# Editing a nanobody against an interleukin-18-like protein

The target is an interleukin-18-like protein from Elasmobranchii, the sharks and rays. None of these binders has been made or tested, so every structure and binding effect is a prediction.

Target sequence: MIKNIYGEVLIAHRDGNAGPVPIFDHRTFAEQTGNDSTNFNLVLYRTQLLKRMPRGIPIVFQIKVAGSDYHMYCTEEGDRKVVKFKEGSAPKNVEDNMKNIIFYQQTFDNTYSQFESAWALGWFLCTEVANRSHILGLKKVEKNQDEMIAVGLENVQ

Starting nanobody: QVQLVESGGGLVQPGGSLRLSCAASGSISSIKLMGWYRQAPGEQRESVASMLKTGKAYYADSVKGRFTISRDNAKNTVALQMNSLKPEDTAVYYCHAAISSGKRAESYWGQGTQVTVSS

This is the structural model for those sequences.
Amino acid sequence: MIKNIYGEVLIAHRDGNAGPVPIFDHRTFAEQTGNDSTNFNLVLYRTQLLKRMPRGIPIVFQIKVAGSDYHMYCTEEGDRKVVKFKEGSAPKNVEDNMKNIIFYQQTFDNTYSQFESAWALGWFLCTEVANRSHILGLKKVEKNQDEMIAVGLENVQ
Amino acid sequence: QVQLVESGGGLVQPGGSLRLSCAASGSISSIKLMGWYRQAPGEQRESVASMLKTGKAYYADSVKGRFTISRDNAKNTVALQMNSLKPEDTAVYYCHAAISSGKRAESYWGQGTQVTVSS
Repeated sequence: MIKNIYGEVLIAHRDGNAGPVPIFDHRTFAEQTGNDSTNFNLVLYRTQLLKRMPRGIPIVFQIKVAGSDYHMYCTEEGDRKVVKFKEGSAPKNVEDNMKNIIFYQQTFDNTYSQFESAWALGWFLCTEVANRSHILGLKKVEKNQDEMIAVGLENVQ
Repeated sequence: QVQLVESGGGLVQPGGSLRLSCAASGSISSIKLMGWYRQAPGEQRESVASMLKTGKAYYADSVKGRFTISRDNAKNTVALQMNSLKPEDTAVYYCHAAISSGKRAESYWGQGTQVTVSS
């Protein structure tokens, strides 16, 4: 399970025919919706192409939702950088044209990691305060550490 | 373990103000942020305002400019000043604390305090 600084769980939330969207909410609330998944798998890569990047371990976030495989990717909507799910499992190998699905796992502190987008260097997965909820987004962090980019990984084993 | 106790709820007319307070006790050194959630009947619990240990505050769009969160680290309390209250602000308000313990992130909740905005 993936948790933020609020203690909320990252949920691949599916409503109707649309693909899942990444939201943060508390575990008991997520269990009530019935179409949600929280069981993310982080696929780690070691390639010569990424070996010289001192930015952390390159990973892809993968999750199964309602029997279908999805993986996380970055893109732009208007002037905003956003995080979405794309149908399909993580690729076996990563190449230079796949930066939008690659995140560098780095240490935030003793409890949390942080994840830098390979597609937008200097931008990190974060909790965004939206209208009535928290969602997964991207945030540029320049100088000071920002606790909204803190992402906790809890084993499900 | 952390215990949270809310106070300050009540009945108020539209346009009025209330101040909620929450005191934290127990293993408080692990608290990363404190804040407020609310839940109206038949609705899901929603985030209202939060404050990091550094003092940085975040607000739901529906309360920006009307509500102000403040934190007293010496007393381990968080307060929510609610101004220009509207009927849609009627809910049970819950104090929230997020802690980290080793590799785990955990949430703690108060019992809730009722806020009713009605003419």

Numbering runs sequentially along each chain, not by an antibody scheme. The binder surrounds the target's Y6 with L33, S50, H96 and A98. In CDR1, K32 forms a salt bridge with target D109. CDR2 lies against target E147 and M148, while CDR3 runs past target K3, T111, Y112 and E154. Framework residues reach the target's H26 and R132.

## Step 1: S100->D

S100->D renders the binder less potent in the prediction. The CDR3 serine rests against target T111, whereas aspartate only grazes T111 and Y112. Binder A105 also loses its hold on target Y112 and E154, suggesting that the charge unsettles the loop.

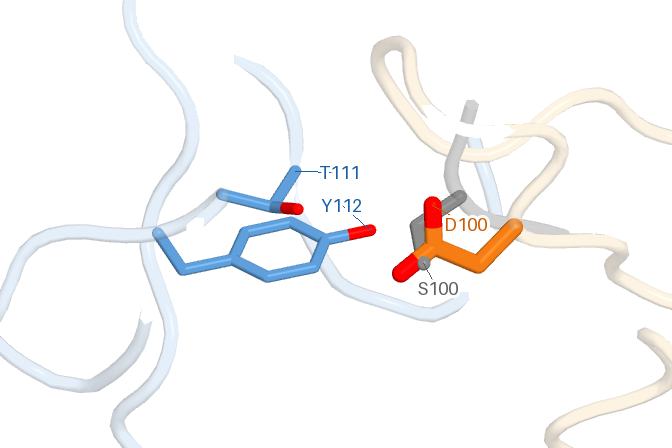
S100->D beside target T111 and Y112, with the old side chain gray, the new one orange and target residues blue. Each close-up shows one of several predicted models, with close polar atoms joined by dashes; a bond that most other predictions lack is treated as absent in the text.

## Step 2: L33->R + K56->S + I99->D

With L33->R + K56->S + I99->D, predicted engagement with the target fades sharply. No reliable binding pose emerges. Putting a charge where L33 meets the ring of target Y6 is a plausible cause, but the edits cannot be separated.

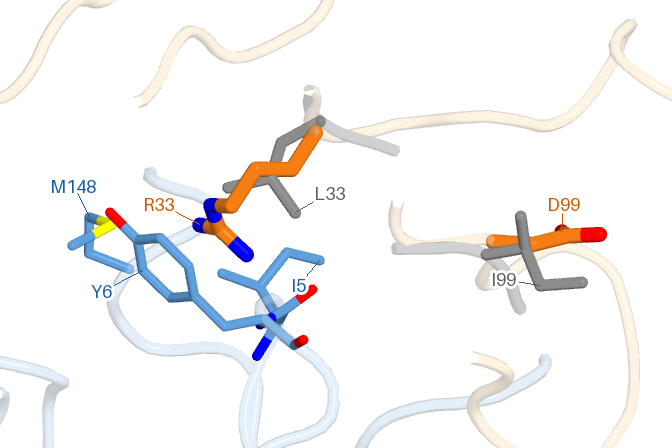
L33->R and I99->D, overlaid on the earlier pose, with target I5, Y6 and M148.

## Step 3: R104->K

R104->K leaves the modelled binder about as sticky as before. Lysine still lies against target E154. It gives up arginine's salt bridge there but also escapes the positive charges of target K3 and R27, and these effects may cancel. The starting sequence remains the working design.

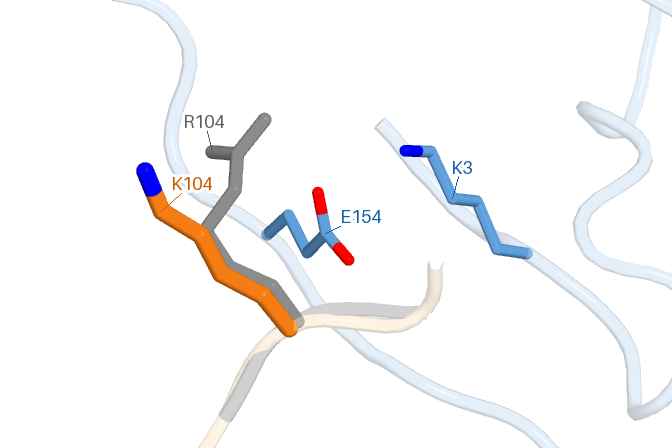
R104->K with target K3 and E154.

## Step 4: Y59->D + A98->K + G102->L

If Y59->D + A98->K + G102->L is made, binding is likely to be far poorer. The model cannot place this variant with confidence. Small A98 fits against target Y6, and G102's backbone hydrogen-bonds to target T111, so bulk at either position could be responsible.

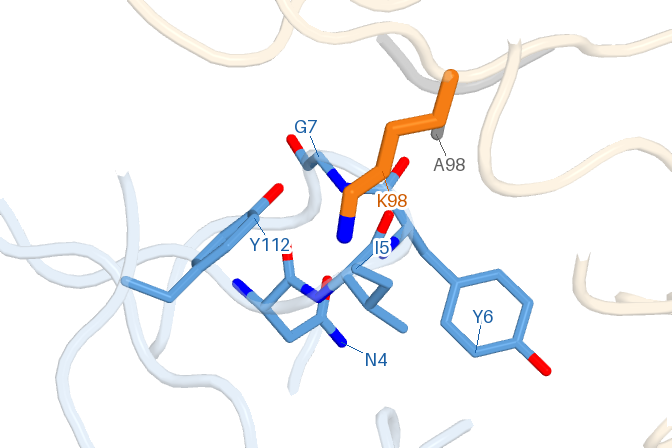
A98->K, overlaid on the earlier pose, with target N4, I5, Y6, G7 and Y112.

## Step 5: L52->T

With L52->T, predicted binding goes up. Leucine merely leans on target E147, while threonine keeps that contact and adds a hydrogen bond. Nearby binder T54 now bonds to E147 too. Hydroxyls seem to suit this carboxylate well enough to outweigh lost framework bonds to target E8 and H134. The edit joins the working design.

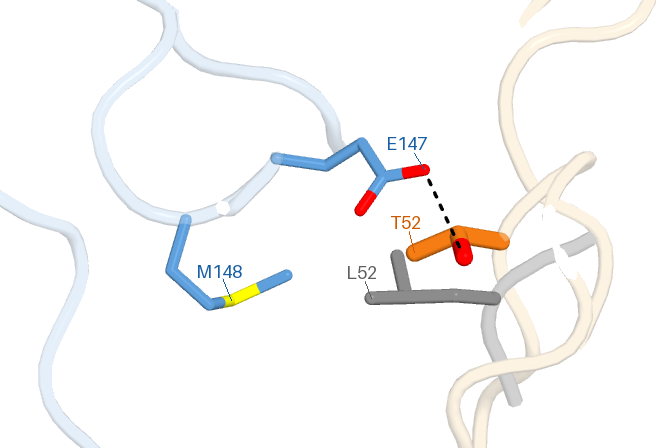
L52->T with target E147 and M148.

## Step 6: K32->R + T54->S + A105->I

K32->R + T54->S + A105->I is predicted to make the binder more potent. Arginine keeps the salt bridge to target D109 and adds a hydrogen bond to T111. S54 holds target E147 through backbone and side chain. Isoleucine preserves the backbone bonds to target K3 and E154 while spreading across K3, T111 and Y112. The credit cannot be divided, and all three edits carry forward.

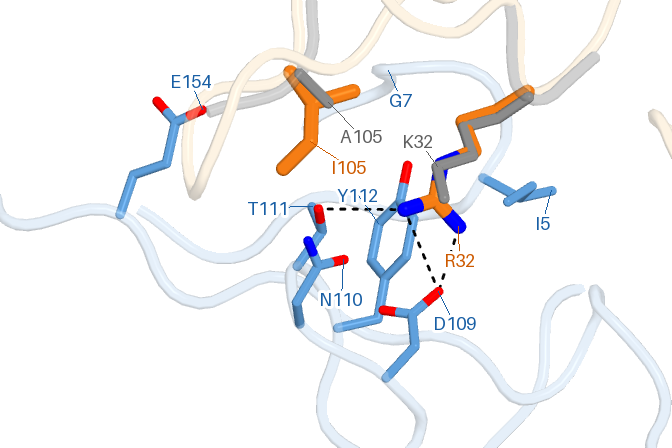
A105->I and K32->R among target I5, G7, D109, N110, T111, Y112 and E154.

## Step 7: L33->P + Y58->F + I105->T

The L33->P + Y58->F + I105->T variant's engagement likely remains steady. Proline still touches target I5 and Y6. Phenylalanine gives up a hydrogen bond to target D146 but stays on M148, and threonine exchanges some packing for a hydrogen bond to target Y112. These look like even trades, and none is kept.

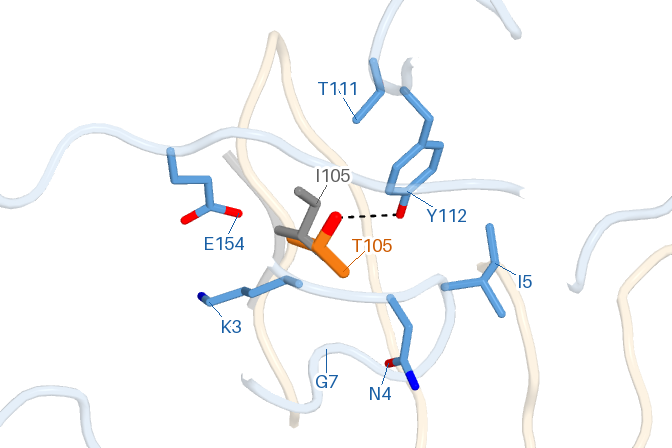
I105->T with target K3, N4, I5, G7, T111, Y112 and E154.

## Step 8: Y58->K

In the model, Y58->K makes the binder no more or less sticky. Lysine loses the bond to target D146 and sits near the like-charged K139, yet still lies along M148. That retained packing may be what counts. The working design keeps tyrosine.

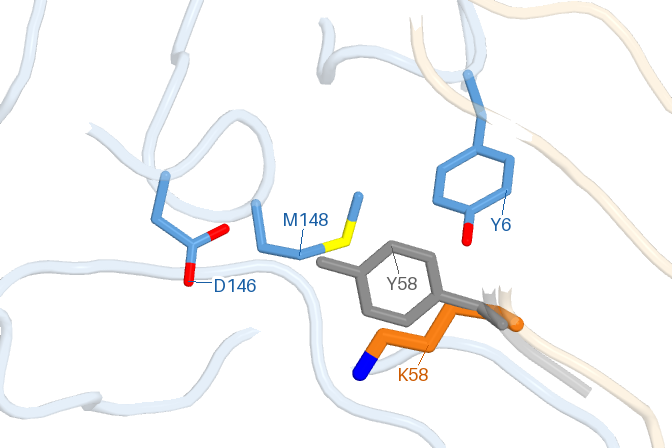
Y58->K with target Y6, D146 and M148.

## Step 9: T52->R

If T52->R is made, binding is likely to be much poorer. Arginine forms a salt bridge with target E147 and reaches M148, but the hydrogen bonds from binder positions 52 and 54 to E147 disappear. The long side chain probably disrupts a close fit that charge pairing cannot replace.

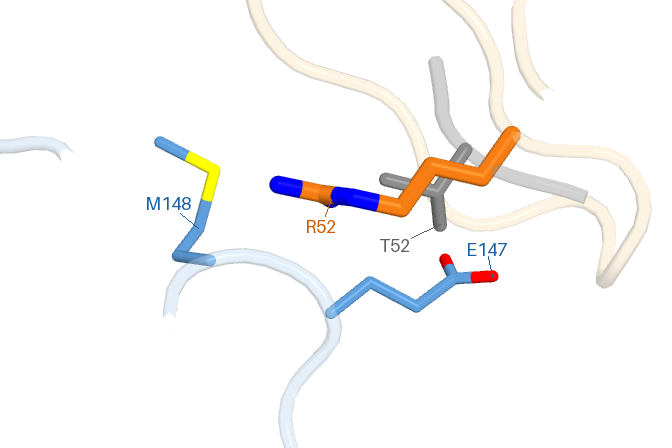
T52->R with target E147 and M148.

## Step 10: S54->G + Y58->W + S100->K

With S54->G + Y58->W + S100->K, computed binding drops steeply. Glycine lets go of target E147, and tryptophan stays on M148 without bonding to D146. Lysine gains hydrogen bonds to target N110 and T111, while binder G102 loses its own to T111. The loss at E147 echoes step 9, though any of the edits could contribute.

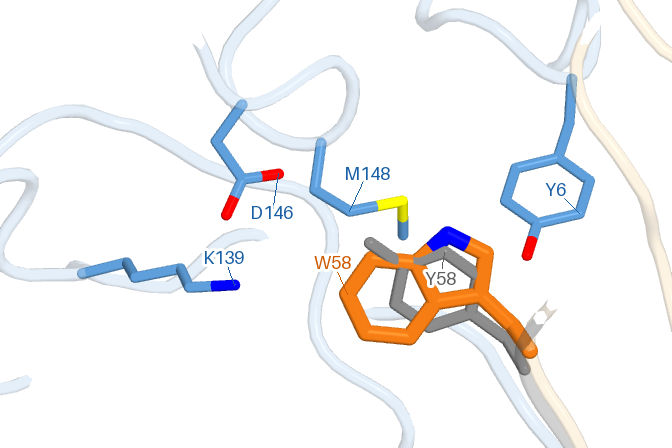
Y58->W with target Y6, K139, D146 and M148.

## Step 11: T52->S + Y58->S + E106->L

T52->S + Y58->S + E106->L lowers the binder's predicted potency. S52 preserves the contacts with target E147, and E106 had little contact to lose. S58, however, reaches neither D146 nor M148 on the target. Since lysine is tolerated here, lost packing is the likelier explanation, though it is not isolated.

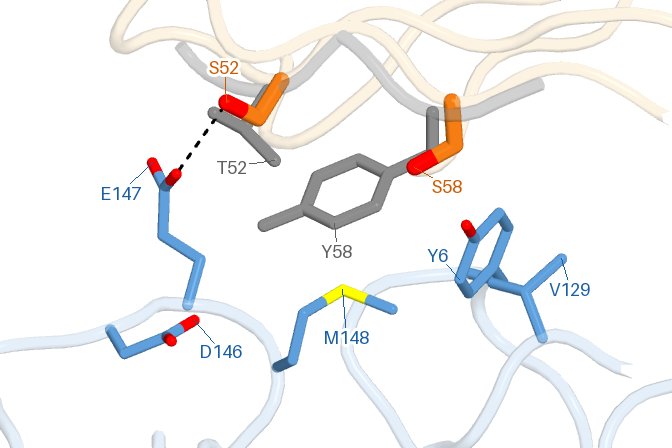
Y58->S and T52->S with target Y6, V129, D146, E147 and M148.

## Step 12: R32->Y + G102->H + K103->N

The R32->Y + G102->H + K103->N variant's engagement likely falls a long way. Tyrosine packs broadly and hydrogen-bonds to target D109 and T111, but cannot form a salt bridge. Histidine loses glycine's backbone bond to T111, while position 103 stays peripheral. Either loss could matter.

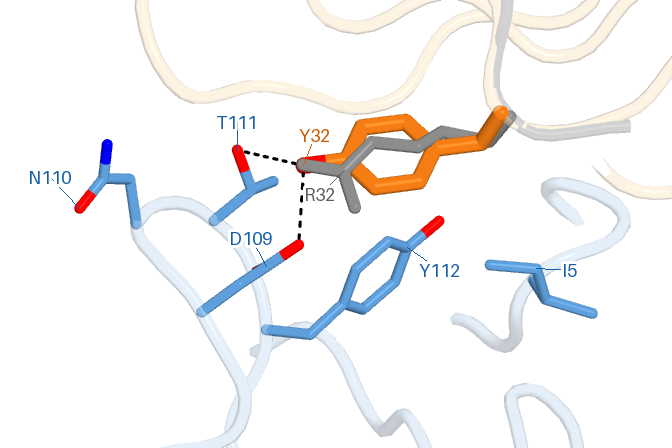
R32->Y with target I5, D109, N110, T111 and Y112.

## Step 13: I105->L

I105->L leaves the modelled binder less sticky. The backbone bonds survive, but leucine shifts from target K3 and T111 toward I5 and G7, and binder R32 loses its bond to T111. Isoleucine and threonine both branch next to the backbone, a shape that may fit better here.

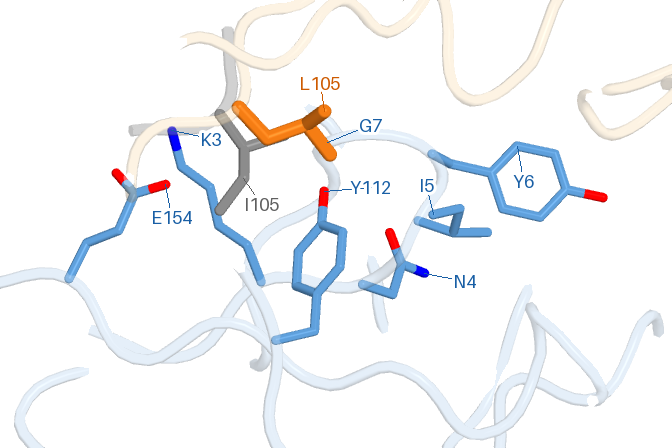
I105->L with target K3, N4, I5, Y6, G7, Y112 and E154.

## Step 14: K53->L + K103->F + S107->G

If K53->L + K103->F + S107->G is made, binding is expected to be poorer. Neither lysine makes much contact. S107, by contrast, hydrogen-bonds to target H26 and the backbone of Y6, and glycine does neither. That makes it the leading suspect, although binder R32, Y37 and S54 also lose contacts.

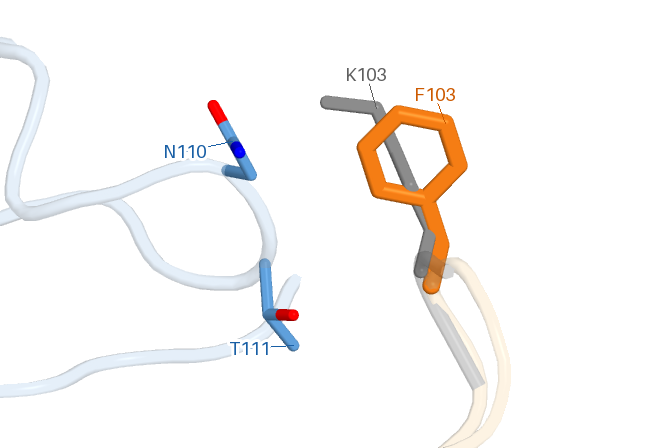
K103->F with target N110 and T111.

## Step 15: R104->Y

With R104->Y, predicted binding stays put. In the working design, arginine now only brushes target E154. Tyrosine settles against it, but binder L33 slips off target I5 and I105 off T111. As in step 3, this position seems tolerant, and the edit is not kept.

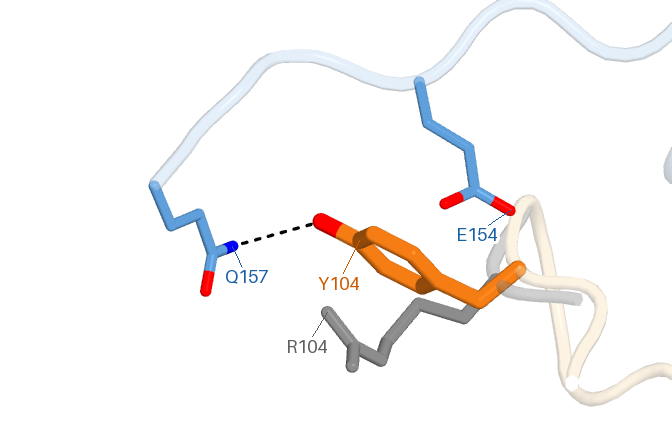
R104->Y with target E154 and Q157.

## Step 16: K53->N

K53->N leaves the binder's computed potency about the same. Both side chains scarcely reach target E147, so lysine's charge probably contributes little. The working design is unchanged.

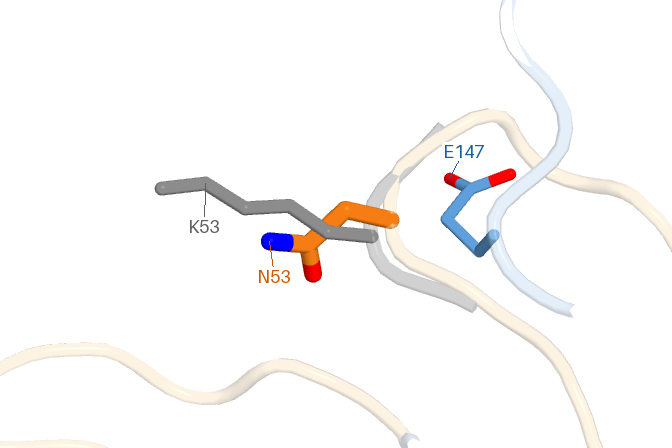
K53->N with target E147.

## Step 17: L33->Y

The L33->Y variant's engagement likely weakens greatly. Tyrosine touches target Y6 but leaves I5, and binder S50 and H96 stop packing on Y6. H96 also loses its bond to that residue's backbone. The larger ring appears to crowd a site where leucine and proline fit.

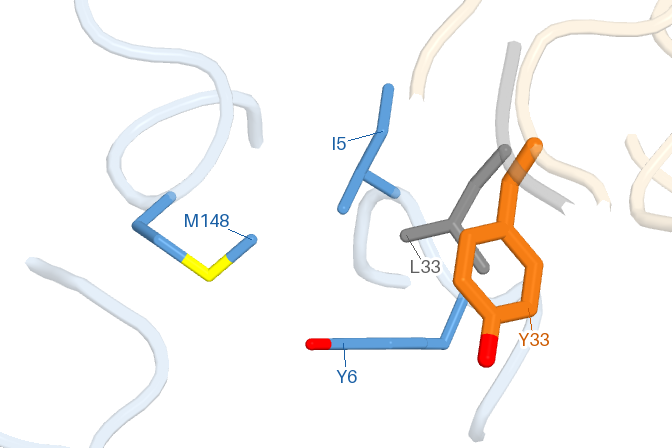
L33->Y with target I5, Y6 and M148.

## What this target wants

The best design comes from step 6 and carries K32->R + L52->T + T54->S + A105->I. It is predicted to bind far better than the start, with a confidently modelled interface.

Final sequence: QVQLVESGGGLVQPGGSLRLSCAASGSISSIRLMGWYRQAPGEQRESVASMTKSGKAYYADSVKGRFTISRDNAKNTVALQMNSLKPEDTAVYYCHAAISSGKRIESYWGQGTQVTVSS

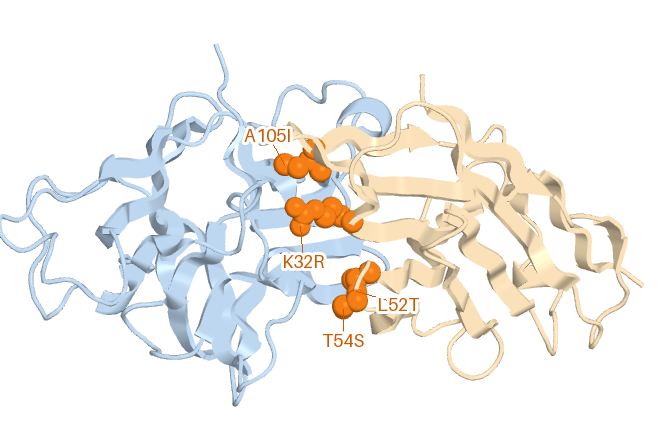
The final complex, with the target pale blue, the binder pale orange and changed side chains as orange spheres.

Around target Y6, the predictions favor a compact nonpolar residue at binder position 33, alongside the original S50, H96, A98 and S107. At target E147, they favor small hydroxyl-bearing residues at 52 and 54. Binder position 58 appears to need enough length to reach target M148, without having to be aromatic.

Along the target's D109 to Y112 loop, the preferred combination is arginine at binder position 32, serine at 100, glycine at 102 and isoleucine at 105, whose backbone also holds target K3 and E154. Binder positions 53 and 104 tolerate the single swaps tried.

The predictions argue against tyrosine at 33, arginine at 52, aspartate at 100 and leucine at 105. With less certainty, they also discourage enlarging A98 or G102 and removing the hydroxyls at 54 and 107. Overall, they favor side chains that add contact without displacing their neighbors' hydrogen bonds.